User: The target is thiamin-phosphate pyrophosphorylase from Cyclobacterium: MKKLNIQTGKGIYLVIDPSDKPEEILFPTLEKLFTFPLSAVQIWDHFGEGQDAVAFTSKVVELAAAYDFPILVNNRWDLLKVKEVDGIHLDSIPSDLSSINAFLDKKHLIGLTVNNDLELIRQAANLGFDYVSFCSVFPTNTTQHCDLVSFDVIREAGKITDMPLFLAGGIKTENLPELQTLPHSGIALISGVMQNQDPVSALQNYFNSLQSK
The starting design is a 93-residue minibinder: MSRRGRRRRRRRRRRRYYRLVRRALRRLLEEAGYADALDSVDDFFDIIFAKDLPFSGENLVQLFVVKYADDAEEMEAFAEIFREALEEVDAMQ

Co-folded model of the target and the binder:
């Protein structure tokens, strides 16, 4: 089971929309993106109608097999069936989480989307989540239900937990300097890379921007 | 009613519910041609009863699928049939 590649403040966590592009365009693009030293890759649960989620997930794992970053699925406990999926990212804490963990009887990465509620962050730490991702640090059209997160909440979160913190939502190379003083392990990206005309160049630009300070 | 009494009543209702789901799921899987999965249903609920595990309905479906489905066809079929079993039992409540 692979681990998060943590480089404080410099990590990139890539999120993949499985229905964004035709697979014959998407997979060659991912093959190139996976050559970067990513912190993790998440397969968003936004599968298209009739799309084979198991086959898609299996292909992503295959493309990532030579690399050290983990592959996570989103909300879909059944997709943990795919061999070499390393974990799951949850949009909320399920009320039956302790039962799920007792039933599965194996260790996998568990991440959580968090917001302005510091009690949610305390709960995630106490329940043994491996990381959290704040949604949203800037306005975005990609995730419709995320409120803007106060930077003071992010600072307070860094004081109350040692869990890796990722920042997500509306992040562009132009606004990265605003995040520089926040306690985070890196940024989570989807549309800023995947919807760019040249996703490889976009990802390179994010890495260059993070390395320059 | 005492706090201890409410917990025992809640546990009994949950265990009765799971027995009904188990019965419906076994019948529906057999009717759909998945008689080979009946031992898996029994193993699934034996674990749940032995560990006294409460689940939400959709997570119950996904956990059955993750543990017992052998391929993508079974993953889809077992999920659909299990959801049908839940709907049938829920309609009786």
């Amino acid at each position: 089971m692979k681990k998060l590649n943590i480089q404080t403040g410099k990590g990139i966590y890539l999120v993949i929309d499985p229905s964004d592009k035709p697979e014959e365009i998407l997979f060659p693009t991912l093959e190139k993106l996976f050559t970067f030293p990513l912190s993790a890759v998440q397969i968003w649960d936004h599968f298209g109608e009739g799309q084979d989620a198991v086959a898609f997930t299996s292909k992503v794992v295959e493309l990532a097999a030579a690399y050290d970053f983990p592959i996570l699925v989103n909300n879909r406990w059944d997709l943990l069936k795919v061999k070499e999926v390393d974990g799951i990212h949850l949009d909320s804490i399920p009320s039956d989480l302790s039962s799920i963990n007792a039933f599965l009887d194996k260790k996998h990465l568990i991440g959580l989307t968090v917001n302005n509620d510091l009690e949610l962050i305390r709960q995630a730490a106490n329940l043994g989540f491996d990381y959290v991702s704040f949604c949203s640090v800037f306005p975005t059209n990609t995730t419709q239900h995320c409120d803007l997160v106060s930077f003071d909440v992010i600072r307070e979160a860094g004081k109350i937990t040692d869990m890796p913190l990722f920042l997500a939502g509306g992040i562009k190379t132009e606004n990265l300097p605003e995040l520089q003083t926040l306690p985070h392990s890196g940024i989570a990206l989807i549309s800023g890379v995947m919807q760019n005309q040249d996703p490889v160049s976009a990802l390179q630009n994010y890495f260059n921007s993070l390395q320059s300070k | 009613m005492s706090r201890r009494g409410r917990r025992r009543r809640r546990r009994r209702r949950r265990r009765r519910y799971y027995r009904l789901v188990r019965r419906a799921l076994r019948r529906l899987l057999e009717e759909a041609g998945y008689a080979d999965a009946l031992d898996s249903v029994d193993d699934f609920f034996d674990i749940i009863f032995a560990k006294d595990l409460p689940f939400s309905g959709e997570n119950l479906v996904q956990l059955f699928v993750v543990k017992y489905a052998d391929d993508a066809e079974e993953m889809e079929a077992f999920a659909e049939i299990f959801r049908e079993a839940l709907e049938e039992v829920d309609a009786m409540q």
Where do they meet?

Advisor: The binder covers a helical patch around target residues S99, I100, A102 and F103, flanked by the loop residues D96 and L104. It also reaches the target's V54, W77, D78, L80 and K81. All structures here are generated by a model, and every effect on binding is predicted from them, not measured.

User: What happens with L53→K in the binder?

Advisor: L53 sits in a loop, against target S99 and F103. The mutant is far less likely to bind, by the model, so the parent sequence keeps leucine. No reliable pose emerges, possibly because a charged side chain is a poor partner for this largely nonpolar spot.

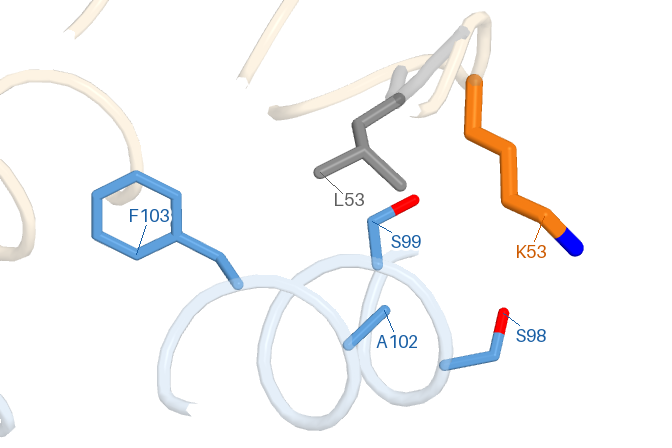
L53→K laid onto the parent's pose near target S98, S99, A102 and F103, with the old side chain gray, the new one orange and target residues blue. Only one of the repeated predictions is pictured each time, with dashes for its possible hydrogen bonds; the discussion ignores those that don't recur across predictions.

User: And M75→Y?

Advisor: M75, in binder helix 4, touches target V54 and D78. This mutant ranks worse and is set aside. Tyrosine keeps target V54 but trades D78 for K81, and binder V65 also loses D78. The rigid ring may fit less easily than flexible methionine.

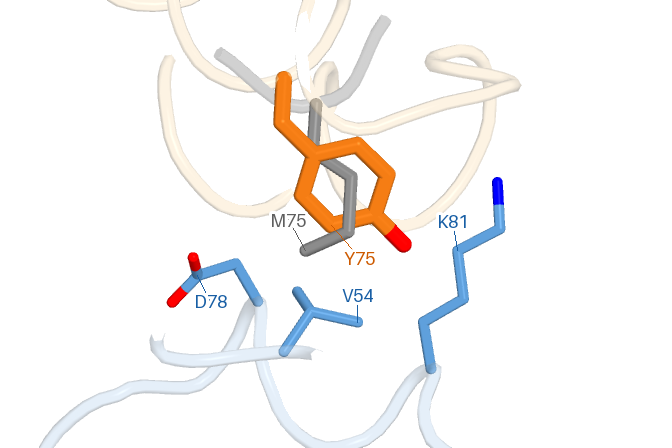
M75→Y with target V54, D78 and K81.

User: What about V66→L?

Advisor: V66, in binder helix 3, rests against target D78, L80 and K81. The mutation is expected to enhance affinity, and it enters the parent sequence. Leucine retains those contacts and adds a backbone hydrogen bond to target K81. Its extra reach probably seats this end of the helix better.

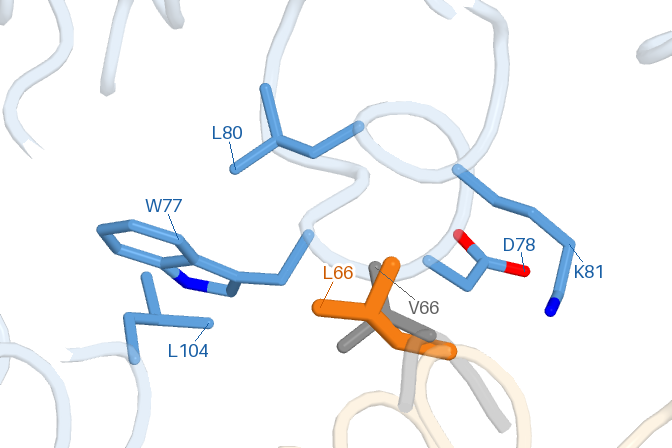
V66→L with target W77, D78, L80, K81 and L104.

User: How does L66→D compare with that?

Advisor: L66 lies against target D78, L80 and K81, with its backbone bonded to the last. Aspartate is predicted to bind far more weakly, so leucine stays. The model cannot place this mutant with confidence. A likely reason is that aspartate removes nonpolar contact with target L80 while bringing negative charge near D78.

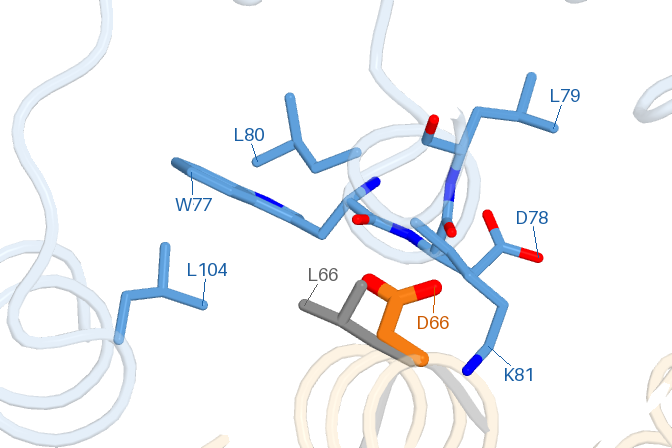
L66→D laid onto the parent's pose, with target W77, D78, L79, L80, K81 and L104.

User: What does F55→L do?

Advisor: F55, in the binder loop, contacts target D96, S99, I100 and F103. The mutant is predicted to bind more tightly and becomes the parent sequence, carrying L66 too. Leucine gives up target F103 but keeps the others. A smaller hydrophobic side chain may let the loop settle more comfortably, though the contacts alone do not explain the gain.

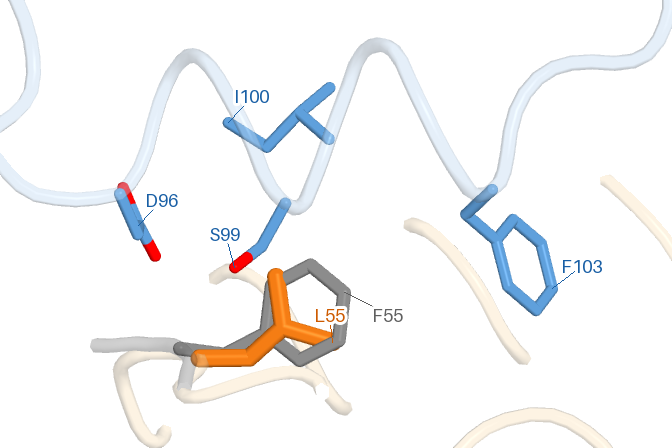
F55→L with target D96, S99, I100 and F103.

User: And V89→A?

Advisor: V89, in binder helix 4, makes no lasting contact with the target. The mutant ranks about the same, and the parent sequence is unchanged. Alanine makes no lasting contact either, which probably explains the indifference.

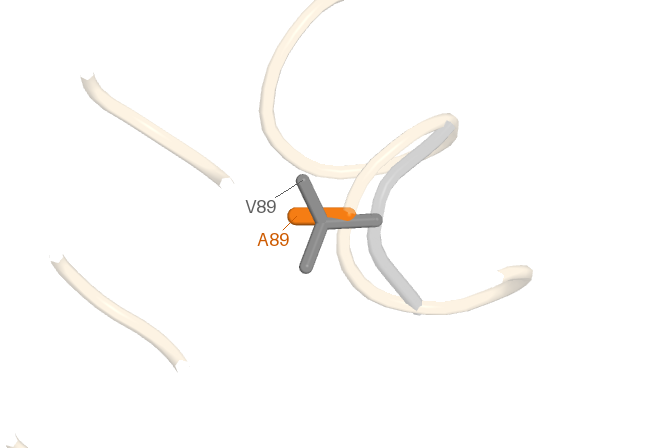
V89→A, with no target residue close enough to draw.

User: What about L55→N together with V65→N?

Advisor: Binder L55 touches target D96, S99 and I100, while binder V65, in helix 3, touches target D78. The pair is expected to hurt greatly and is dropped. N55 has no stable contact, and N65 only grazes target D78 and K81. Hydrogen bonds involving backbone atoms also vanish, from binder K51, P54 and S56 to target A102, S99 and D96, respectively. The loop seems to loosen, but this mutant alone cannot divide the blame.

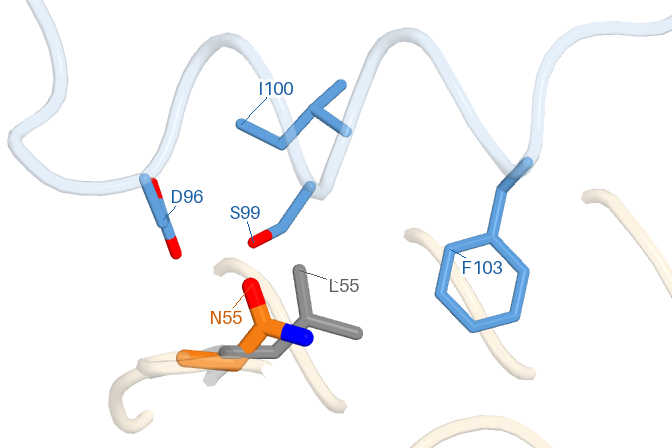
L55→N with target D96, S99, I100 and F103.

User: How does L55→K fare?

Advisor: This replaces the same leucine against target D96, S99 and I100. The mutant ranks far worse, so L55 remains. Lysine finds no steady partner, and the same hydrogen bonds disappear. Binder K51, P54 and Q62 pick up contacts with target S99, D96 and R76, respectively, suggesting that the interface shifts once its hydrophobic anchor is gone.

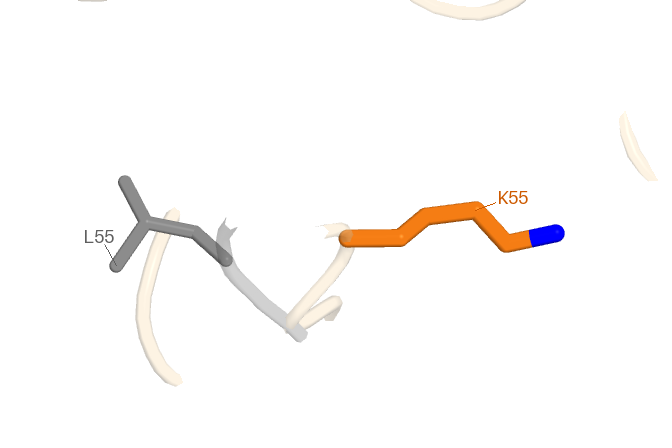
L55→K with the old binder laid onto the new pose, and no target residue close enough to draw.

User: And A35→G?

Advisor: A35 lies in binder helix 2, without a persistent target contact. Predicted binding is essentially unchanged, and the parent sequence keeps alanine. Glycine does not engage the target either, and any cost to the helix does not show in the ranking.

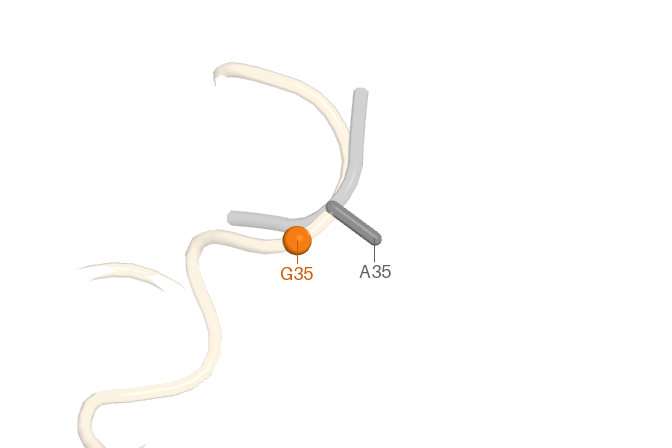
A35→G, with no target residue near enough to show.

User: What happens with L66→F plus K67→Y?

Advisor: Binder L66 contacts target D78, L80 and K81. Its neighbor K67 leans on target F103 and, in the current parent sequence, forms a salt bridge with target D105. By the model, this mutant is much less likely to bind, and neither mutation is kept. There is no dependable pose to inspect. Two aromatic rings may crowd the interface, and tyrosine cannot form the salt bridge, but their separate effects are unknown.

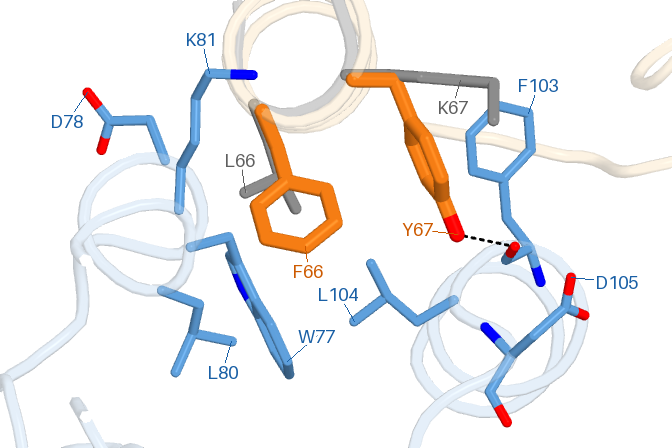
L66→F and K67→Y with target W77, D78, L80, K81, F103, L104 and D105.

User: What about L53→W?

Advisor: Binder L53 nestles against target S99 and F103. Tryptophan is expected to reduce affinity sharply, so leucine is retained. The ring keeps both contacts and reaches target A102, but binder I47 loses target F103, and binder K51 and P54 lose their hydrogen bonds. The bulk probably displaces its neighbors. Taken with the lysine result, this suggests that the position needs a nonpolar side chain of moderate size.

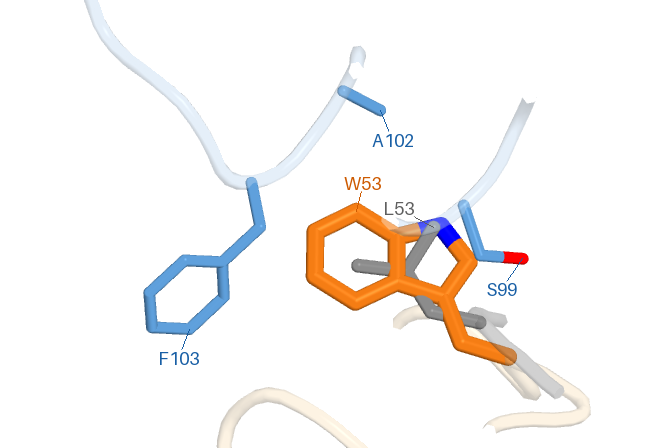
L53→W with target S99, A102 and F103.

User: And F44→W with Q62→Y?

Advisor: F44, in binder helix 2, touches target F103. Q62, in binder helix 3, contacts target W77 and D78 and hydrogen-bonds to the W77 backbone. The mutant is predicted to bind much more weakly and is discarded. W44 still meets target F103, while Y62 lies against target R76, W77 and D78 without that hydrogen bond. Binder K51 loses its bond to target A102, and binder L55 and L63 lose target I100 and F103, respectively. Binder E76 also approaches the like-charged target D52. The larger rings may shift the whole binder, though neither can be singled out.

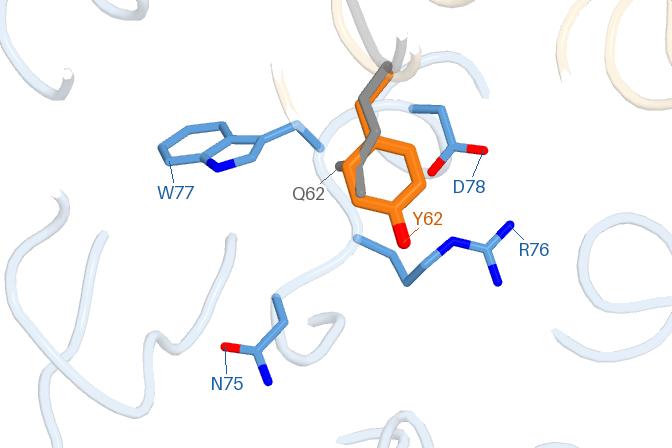
Q62→Y with target N75, R76, W77 and D78.

User: How about K67→I with A72→Q?

Advisor: Binder K67 touches target F103 and pairs with D105, while A72, in binder helix 4, only brushes target D52 and V54. Together the mutations rank far worse, leaving the parent sequence as it is. I67 keeps target F103 but lacks the salt bridge, Q72 rests on target D52, and binder I48 gains contact with target F103. Losing the charge pair could matter, as could the added bulk at position 72.

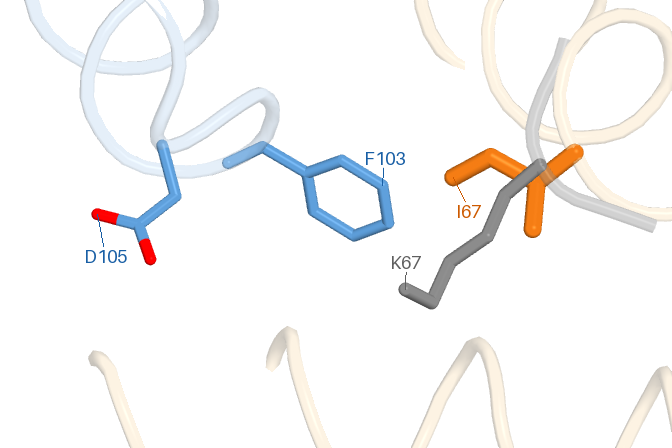
K67→I with target F103 and D105.

User: What does L55→N do by itself?

Advisor: Binder L55 again starts against target D96, S99 and I100. The single mutation is expected to hurt severely and is not adopted. Asparagine makes no steady contact, and the backbone-mediated bonds of binder K51, P54 and S56 disappear again. As with lysine, binder P54 and Q62 gain contacts with target D96 and R76. So L55→N is enough for a large predicted loss without V65→N, which supports a hydrophobic anchoring role for position 55.

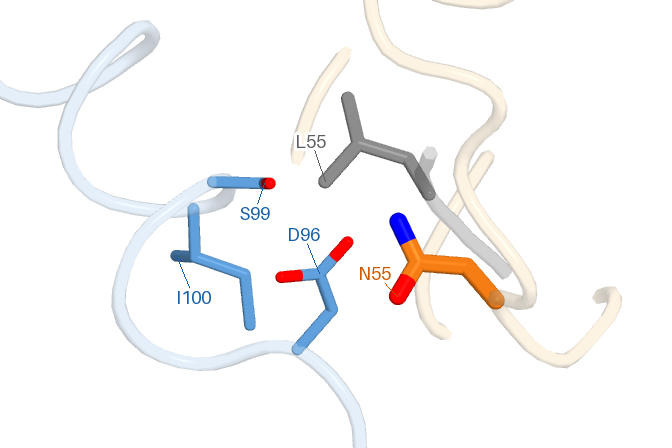
L55→N with target D96, S99 and I100.

User: And I47→M?

Advisor: I47, in binder helix 2, presses against target F103. The model makes this mutant less likely to bind, so isoleucine stays. Methionine still touches that ring, now joined by binder I48 and L55, and binder L53 reaches target A102. However, binder K51 loses its hydrogen bond, and binder Q62 and L66 lose packing against target W77 and D78, respectively. Rearranging around target F103 seems to cost more elsewhere than it gains.

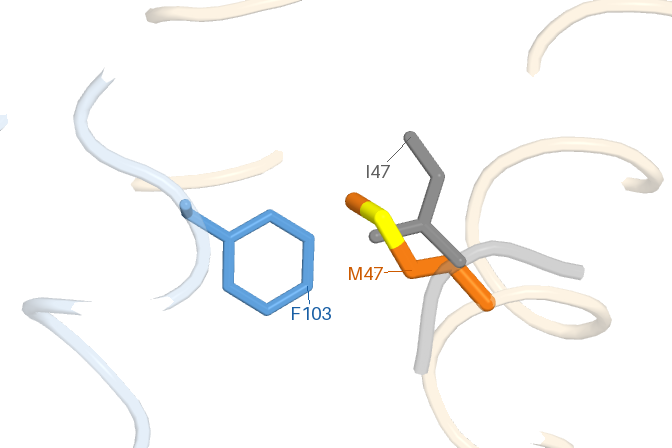
I47→M with target F103.

User: What about P54→A with N59→S?

Advisor: P54, in the binder loop, makes a backbone hydrogen bond to target S99. N59, in binder helix 3, touches and hydrogen-bonds to target D96. The pair is expected to help, and both mutations join the parent sequence. A54 and S59 preserve those bonds, S59 contacts target I100, and binder L55 no longer touches target D96. A less constrained loop or a smaller polar side chain may improve the fit, but the credit cannot be assigned to either alone.

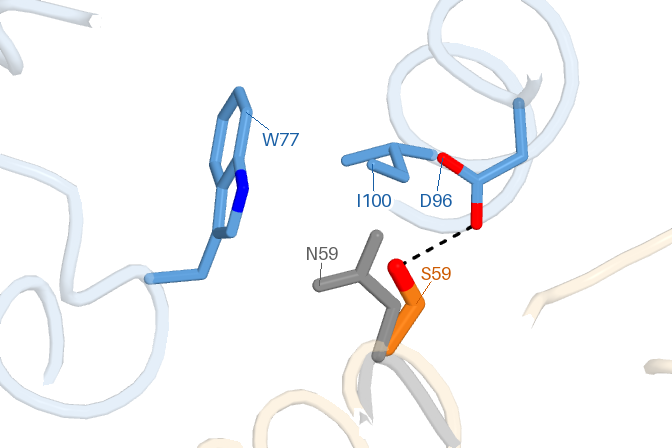
N59→S with target W77, D96 and I100.

User: Which design ranks best overall?

Advisor: The one carrying P54→A, F55→L, N59→S and V66→L, which ranks far better than the start and has a confidently predicted interface.
Its sequence is: MSRRGRRRRRRRRRRRYYRLVRRALRRLLEEAGYADALDSVDDFFDIIFAKDLALSGESLVQLFVLKYADDAEEMEAFAEIFREALEEVDAMQ

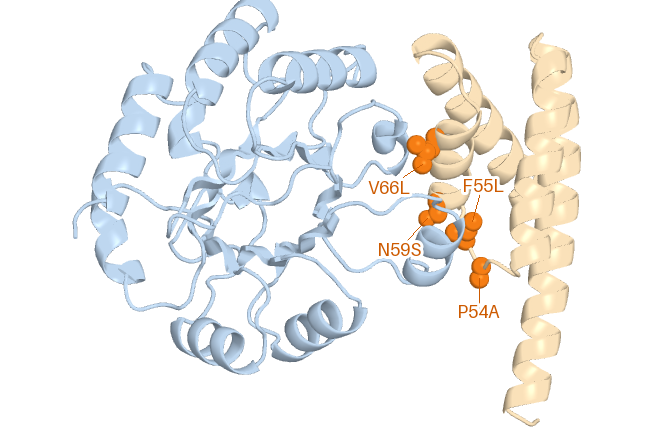
The whole final complex, with the target pale blue, the binder pale orange and side chains that differ from the start as orange spheres.

User: What does this target want from a binder?

Advisor: The predictions favor medium-sized hydrophobic side chains, with leucine at binder positions 53 and 55 over target S99, I100 and F103, and at 66 beside target D78, L80 and K81. Binder F44, I47, L63 and K67 complete the cover around target F103, and binder M75 spans target V54 and D78. Isoleucine is preferred to methionine at 47, and methionine to tyrosine at 75.

Around that packing, the favored design keeps hydrogen bonds from binder S56 and S59 to target D96, from binder K51 and Q62 to the target backbone at A102 and W77, and from the binder backbone at 54, 66 and 69 to target S99 and K81.

The predictions argue against lysine or tryptophan at 53, polar or charged residues at 55, and aspartate at 66. Larger aromatics at 44, 62 and 66 and replacements for binder K67 also look risky, though that evidence comes only from paired mutations. An added contact is not expected to help when it disturbs the surrounding hydrogen bonds.